Side-chain replacements in an antibody Fv against a Kyanoviridae KTSC domain-containing protein

A loop aspartate, salt-bridged to an arginine of the starting antibody, was the most distinctive residue of the site on this KTSC domain-containing protein from Kyanoviridae. All structures and effects on binding described here came from computation rather than measurement.

Target sequence: MFVKTYENLDSSAIFTIKMDKESVFVTYNSNIDKEYEFNCENTVEFEENVSKTLKEEGSIGKLVNTSIKEGKLVPVTK

Starting Fv: VH: EVQLVESGGGLVQPGGSLRLSCAASGFTFSTSRIHWVRQAPGQGLEWVAYILISDGSTSYADSVKGRFTISADTSKNTAYLQMNSLRAEDTAVYYCARYGPIITGDDGNEPNQYWGQGTLVTVSS VL: DIQMTQSPSSLSASVGDRVTITCRASQSTSGSLAWYQQKPGKAPKLLIYSDSYLQSGVPSRFSGSRSGTDFTLTISSLQPEDFATYYCQQTNSGTLGLTFGQGTKVEIK

This is the structural model for those sequences.
């Protein structure tokens, strides 16, 4: 179902990131009962950025926020 | 070699306090998320709390909110669980655990999950 | 409020039996599920993470699966060392996201 998952993250903002071909799903530590869905045209590039950020001990929360601001992750509203 | 060693358990009266310690070695403590999980005698596992040591953010189970406080001292590589206003239902073996990040997929990494041996807290008159 | 209901609470089985243990989430969630084995006096040991991924060093007779809100641990051919209590845990954190199931005790018949 999911191509890639990041769980149990050492991040103050982001707990879980899950990805399939065209979607990214994020759970935040502040409200873990709510999953946020985003459309993502280039999930391969996003995944590479997540992996790089983890390796460099950078902020996953900043990566997600920046990706939304730049339109690389587009919120799915219902 | 990764080790987590709990200490500080014992017998305490209802309404009393105890502080548990979780001494850690063999991994980078200062950026880790450390959990406390308890198990009452003959009962199942119950998650209690975590701390993300890098920024001190915490989360607690509803059953312990307002009574328990999780903290850490990076100079000692030790996490703490301060337990106040103890009740009989808090009687349990308390484990500390390190749940490492989990990455799945073709090039994913397996979790590095570690548990201590547990320390017994008995709350009884 | 997400509850994890684990069933059965206990079962008796013989060496060689196929054993199935189920956890059900009370509502749909994006959370992943882990399975643990625990023997008396020991800390839990991780068997399965992210619903179906086998932890290193765990025998291949263990498998996990998900269908909707139902999660299953299967032991294809029970061995003497498998007599233990098994727990599921939802790993999506917070007030309910790290919730354990009540446990399933697997006993020798």
């Amino acid at each position: 179902m999911f191509v890639k998952t990041y769980e149990n993250l050492d991040s103050s903002a982001i707990f879980t990131i899950k990805m399939d071909k065209e979607s990214v799903f994020v759970t935040y530590n502040s409200n873990i009962d709510k999953e946020y869905e985003f459309n993502c045209e280039n999930t391969v590039e996003f995944e590479e950025n997540v992996s790089k950020t983890l390796k460099e001990e950078g902020s996953i929360g900043k990566l997600v926020n920046t990706s939304i601001k730049e339109g690389k992750l587009v919120p799915v509203t219902k | 070699e990764v080790q987590l060693v709990e200490s500080g358990g014992g017998l305490v009266q209802p309404g009393g306090s105890l502080r548990l310690s979780c001494a850690a070695s063999g991994f980078t403590f200062s950026t880790s998320r450390i959990h406390w999980v308890r198990q009452a005698p003959g009962q199942g596992l119950e998650w209690v709390a975590y701390i993300l040591i890098s920024d001190g953010s915490t989360s607690y189970a509803d059953s312990v909110k307002g009574r328990f406080t999780i903290s850490a001292d990076t100079s000692k590589n030790t996490a703490y669980l301060q337990m106040n206003s103890l009740r009989a239902e808090d009687t349990a073996v308390y484990y500390c655990a390190r749940y490492g990040p989990i990455i799945t997929g073709d090039d994913g990494n397996e979790p590095n999950q570690y548990w201590g041996q547990g320390t017994l807290v008995t709350v009884s008159s | 409020d997400i509850q994890m209901t684990q069933s059965p609470s206990s079962l008796s089985a013989s060496v060689g039996d196929r054993v199935t243990i189920t956890c059900r989430a009370s509502q749909s969630t994006s959370g992943s599920l882990a399975w643990y084995q625990q023997k008396p006096g020991k800390a839990p040991k991780l068997l399965i993470y992210s619903d179906s991924y086998l932890q290193s060093g765990v025998p291949s007779r263990f498998s996990g699966s998900r269908s909707g809100t139902d999660f299953t641990l299967t032991i294809s051919s029970l061995q003497p060392e498998d007599f233990a209590t098994y727990y599921c845990q939802q790993t999506n954190s917070g007030t309910l996201g790290l919730t354990f199931g009540q446990g399933t005790k697997v006993e020798i018949k």

Numbering ran sequentially along each chain, and antibody residues are labelled heavy or light. Each round modified the best design so far, called the reference.

Round 1. Heavy aspartate 106 was changed to proline and heavy glutamine 113 to histidine; neither CDR-H3 residue had touched the target steadily. Of the two designs, the better predicted binder was the variant, which became the reference. Heavy Pro106 rested on target Val3 and its backbone hydrogen-bonded to target Lys4, while heavy His113 grazed target Asn8. Proline may have stiffened the loop against the target strand, although its effect was not isolated.

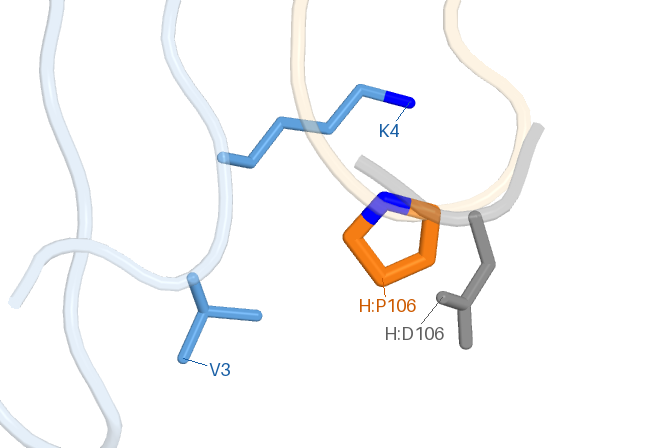
Heavy aspartate 106 (gray) to proline (orange), with target Val3 and Lys4 (blue). These views use one predicted model apiece and draw its polar contacts as dashes; the text follows the consensus of the predictions, so the two can differ.

Round 2. Heavy isoleucine 103, packed against target Tyr6, was changed to tryptophan, and light glycine 94, which brushed target Asn29, to serine. Predicted affinity was far lower than that of the reference. No reliable binding arrangement emerged. The indole may have been too bulky, or CDR-L3 may have needed glycine's flexibility.

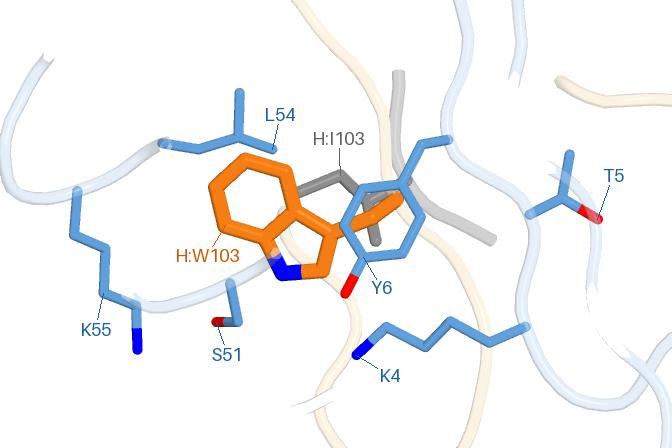
Heavy isoleucine 103 to tryptophan, with target Lys4, Tyr6 and Leu54.

Round 3. Light serine 30, hydrogen-bonded to the backbone of target Ile32, was changed to tyrosine, and light threonine 91, in marginal contact with target Asn8, to valine. Modelling indicated that these replacements would improve binding, and both were kept. Light Tyr30 lay against target Asp33 and light Val91 against target Phe15. Light Ser93 and Leu96 gained packing with target Ile32 and Asn29, respectively, while heavy Ile102 lost some of its own. A closer, more nonpolar light-chain fit probably outweighed that loss.

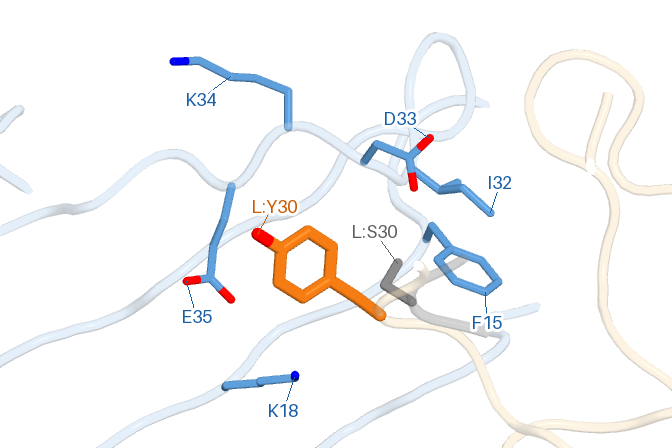
Light serine 30 to tyrosine, with target Ile32, Asp33 and Glu35.

Round 4. Heavy arginine 33, hydrogen-bonded from CDR-H1 to the backbone of target Ser11, was changed to histidine, and heavy proline 106, on target Val3, to tyrosine. The variant showed greatly reduced predicted binding. It could not be placed with confidence. Histidine may have lacked arginine's reach, and removing proline may have loosened CDR-H3.

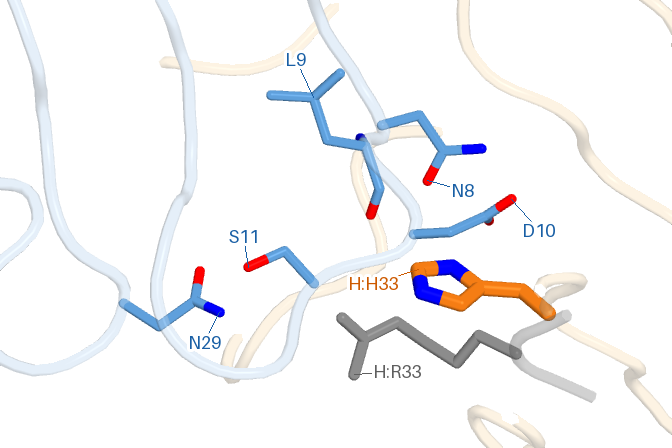
Heavy arginine 33 to histidine, with target Leu9, Asp10 and Ser11.

Round 5. Heavy threonine 31, against target Glu57, was changed to serine, and light serine 32, hydrogen-bonded to target Glu7, to aspartate. Of the two designs, the reference was by far the better predicted binder. The variant's position was uncertain, but repulsion between the new carboxylate and target Glu7 was a plausible cause.

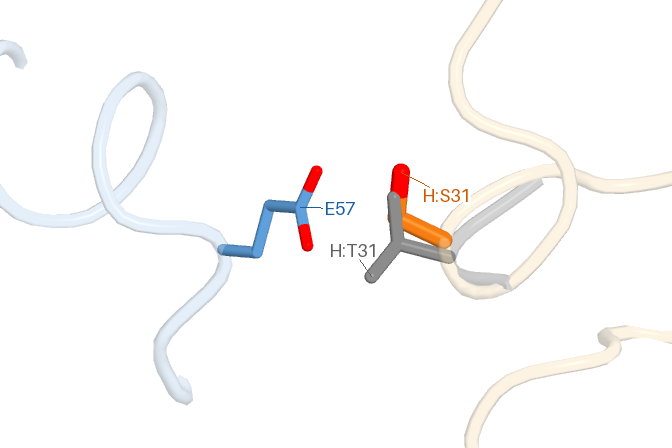
Heavy threonine 31 to serine near target Glu57, with the variant overlaid on the earlier design's pose.

Round 6. Heavy isoleucine 103, on target Tyr6, and light leucine 96, on target Asn29, were each changed to valine. Computed affinity seemed about the same, and the reference was retained. Both valines preserved the packing, and light Tyr30 added contacts with target Thr27, Ile32 and Lys34. Smaller aliphatic side chains apparently sufficed.

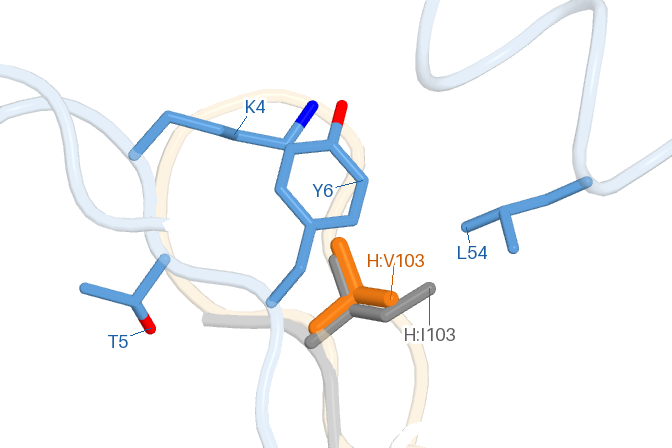
Heavy isoleucine 103 to valine, with target Lys4, Tyr6 and Leu54.

Round 7. Heavy proline 101, against target Leu9 and Asp10, was changed to valine, and light tyrosine 30, on target Asp33, back to serine. These replacements were predicted to compromise binding severely. Heavy Val101 touched only target Leu9, and light Ser30 traded packing for its former hydrogen bond. Losing proline's rigidity, tyrosine's broad surface or both probably mattered.

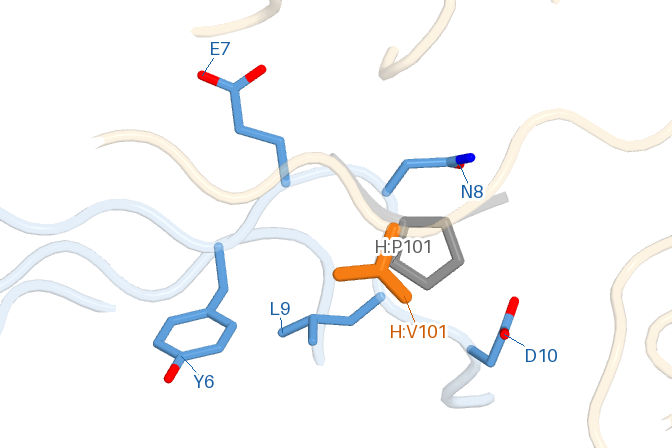
Heavy proline 101 to valine, with target Asn8, Leu9 and Asp10.

Round 8. Heavy arginine 33, bonded to the target Ser11 backbone, was changed to valine, and heavy proline 101, on target Leu9 and Asp10, to asparagine. The variant showed much weaker modelled binding. No dependable complex was obtained, perhaps because both replacements withdrew support from the same target loop.

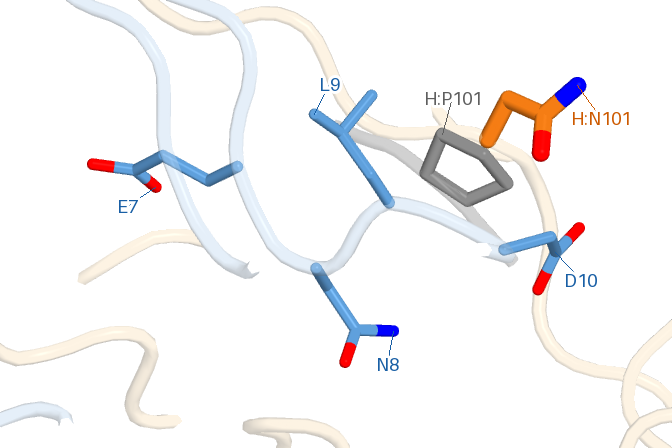
Heavy proline 101 to asparagine near target Leu9 and Asp10, with the variant overlaid on the earlier design's pose.

Round 9. Light glycine 31, without a steady contact, was changed to aspartate, and light serine 93, against target Ile32, to tyrosine. Between variant and reference, the prediction strongly favored the reference. Light Tyr93 hydrogen-bonded to target Asn8 and also lay against target Phe15 and Asn29, gains that did not explain the result. Light Asp31 grazed target Glu7, so charge repulsion may have contributed.

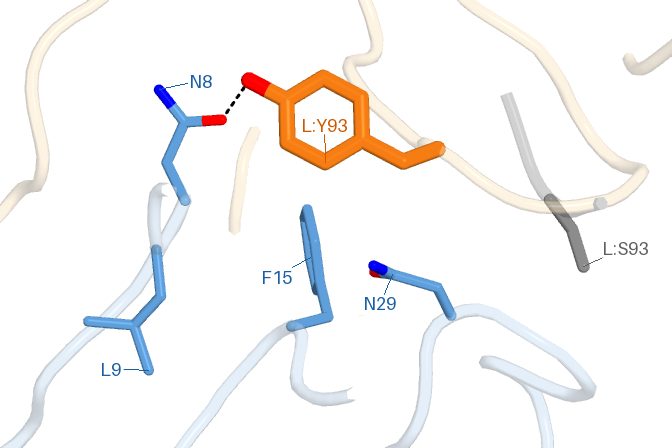
Light serine 93 to tyrosine near target Asn8, Phe15 and Asn29, with the old binder overlaid on the new pose.

Round 10. Heavy threonine 31, on target Glu57, and heavy arginine 33, bonded to the target Ser11 backbone, were each changed to tyrosine. Expected affinity was far below that of the reference. The binding geometry was unresolved. The rings may have crowded the interface or failed to reproduce arginine's hydrogen bonding.

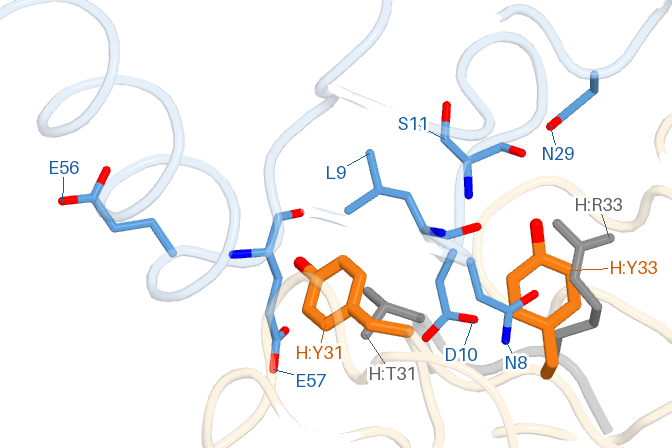
Heavy threonine 31 and arginine 33 to tyrosine near target Asp10, Ser11 and Glu57, with the variant overlaid on the earlier design's pose.

Round 11. Heavy serine 30, with no stable contact, was changed to aspartate, and light leucine 96, on target Asn29, to tyrosine. By prediction, binding would be essentially untouched, so the reference stood. Heavy Asp30 remained unengaged, while light Tyr96 hydrogen-bonded to the target Leu9 backbone and met target Phe15, apparently an even exchange.

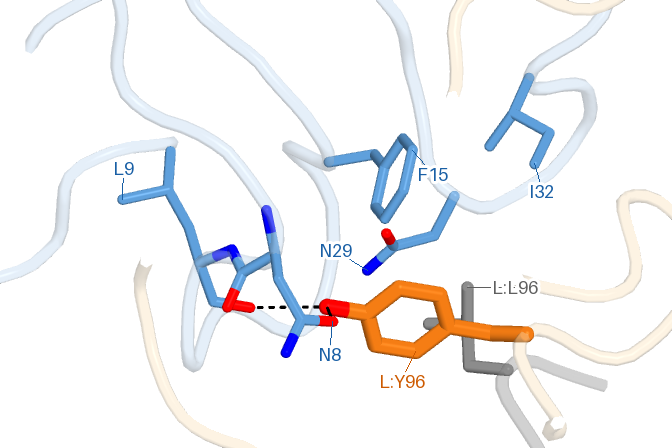
Light leucine 96 to tyrosine, with target Leu9, Phe15 and Asn29.

Round 12. Heavy isoleucine 53 in CDR-H2 was changed to valine and light glycine 31 in CDR-L1 to asparagine; neither had held a steady contact. The variant showed improved predicted binding and became the reference. Light Asn31 packed against target Phe15 and Ile32, and light Thr29 reached target Asp33, although heavy Pro106 lost its hydrogen bond. Heavy Val53 remained unengaged. Fuller CDR-L1 packing was a plausible reason, but the replacements were not tested separately.

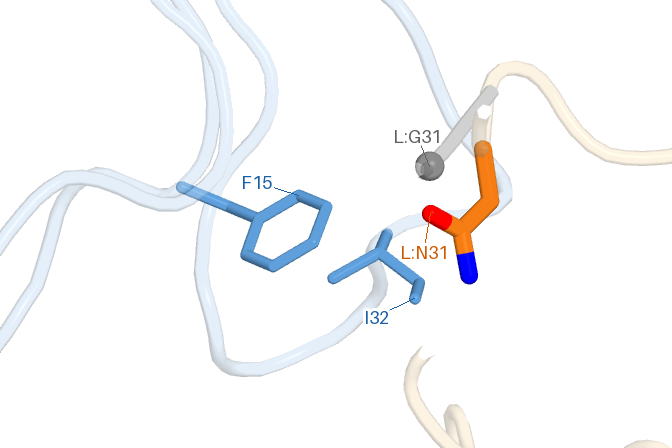
Light glycine 31 to asparagine, with target Phe15 and Ile32.

Round 13. Heavy leucine 52, on target Asp10 and Ser12, was changed to isoleucine, and light asparagine 31, on target Phe15 and Ile32, to serine. The better predicted binder of the two was the reference. Heavy Ile52 only skimmed target Asp10 and Ser11, and light Ser31 no longer reached target Ile32. Hydrogen bonds were both gained and lost elsewhere, but thinner packing at the replaced positions probably contributed.

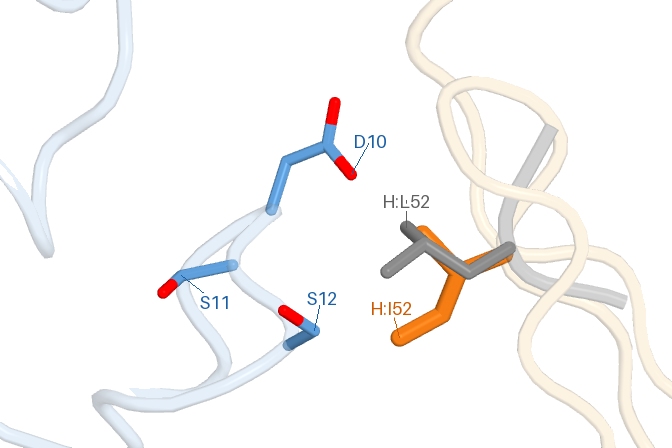
Heavy leucine 52 to isoleucine, with target Asp10, Ser11 and Ser12.

Round 14. Heavy arginine 33, hydrogen-bonded to target Asp10 and Ser11, was changed to leucine, and light valine 91, on target Phe15, to alanine. Modelled affinity was much lower than the reference's. Light Ala91 still met target Phe15, whereas heavy Leu33 scarcely reached target Asp10. Heavy Pro101 also lost contact with target Leu9, as did light Gln27 and Thr29 with target Asp33. Loss of arginine's hydrogen bonds was a likely factor.

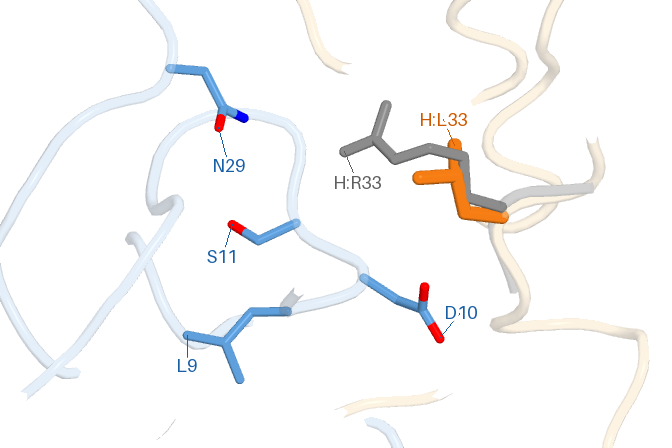
Heavy arginine 33 to leucine, with target Leu9, Asp10 and Ser11.

Round 15. Heavy tyrosine 99 was changed to proline and heavy isoleucine 102 to tyrosine; they had held target Asn8 and Glu7, respectively, through packing and backbone hydrogen bonds. Computation indicated that binding would be badly compromised. No trustworthy placement was found. Proline, which lacks an amide hydrogen, or the larger ring may have disrupted backbone pairing.

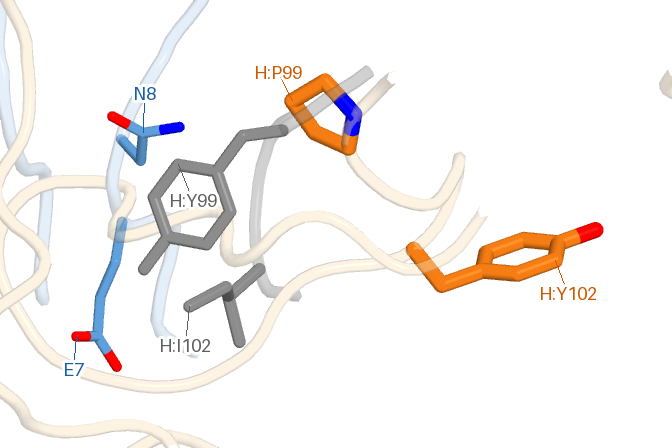
Heavy tyrosine 99 to proline and isoleucine 102 to tyrosine near target Glu7 and Asn8, with the variant overlaid on the earlier design's pose.

The best design came from round 12 and was predicted to bind far better than the start, with a confidently modelled interface. It carried heavy Val53, Pro106 and His113 and light Tyr30, Asn31 and Val91.

Final Fv: VH: EVQLVESGGGLVQPGGSLRLSCAASGFTFSTSRIHWVRQAPGQGLEWVAYILVSDGSTSYADSVKGRFTISADTSKNTAYLQMNSLRAEDTAVYYCARYGPIITGPDGNEPNHYWGQGTLVTVSS VL: DIQMTQSPSSLSASVGDRVTITCRASQSTYNSLAWYQQKPGKAPKLLIYSDSYLQSGVPSRFSGSRSGTDFTLTISSLQPEDFATYYCQQVNSGTLGLTFGQGTKVEIK

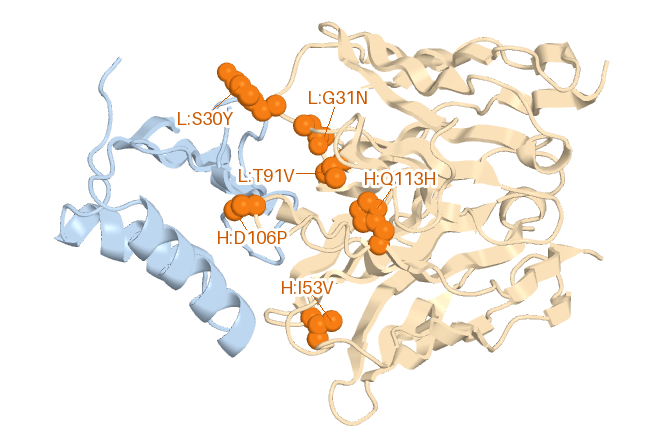
The final complex, with the target pale blue, the binder pale orange and side chains differing from the start as orange spheres.

Overall, the predictions favored a CDR-H3 paired with the target strand through the backbones of heavy Ile102 and Thr104, with a modest aliphatic side chain at heavy 103 and prolines at heavy 101 and 106. Around target Asp10, they favored the salt bridge of heavy Arg98, the packing of heavy Leu52 and the long hydrogen-bond donor heavy Arg33. On the light chain, they favored an aromatic residue at 30, a neutral amide at 31 and a small nonpolar residue at 91, covering target Phe15, Ile32 and Asp33; light 96 tolerated leucine, valine or tyrosine. They argued against replacing heavy Arg33, adding bulk along the paired strand and placing acidic residues near target Glu7. Because replacements came in pairs, these preferences for single positions remained inferences.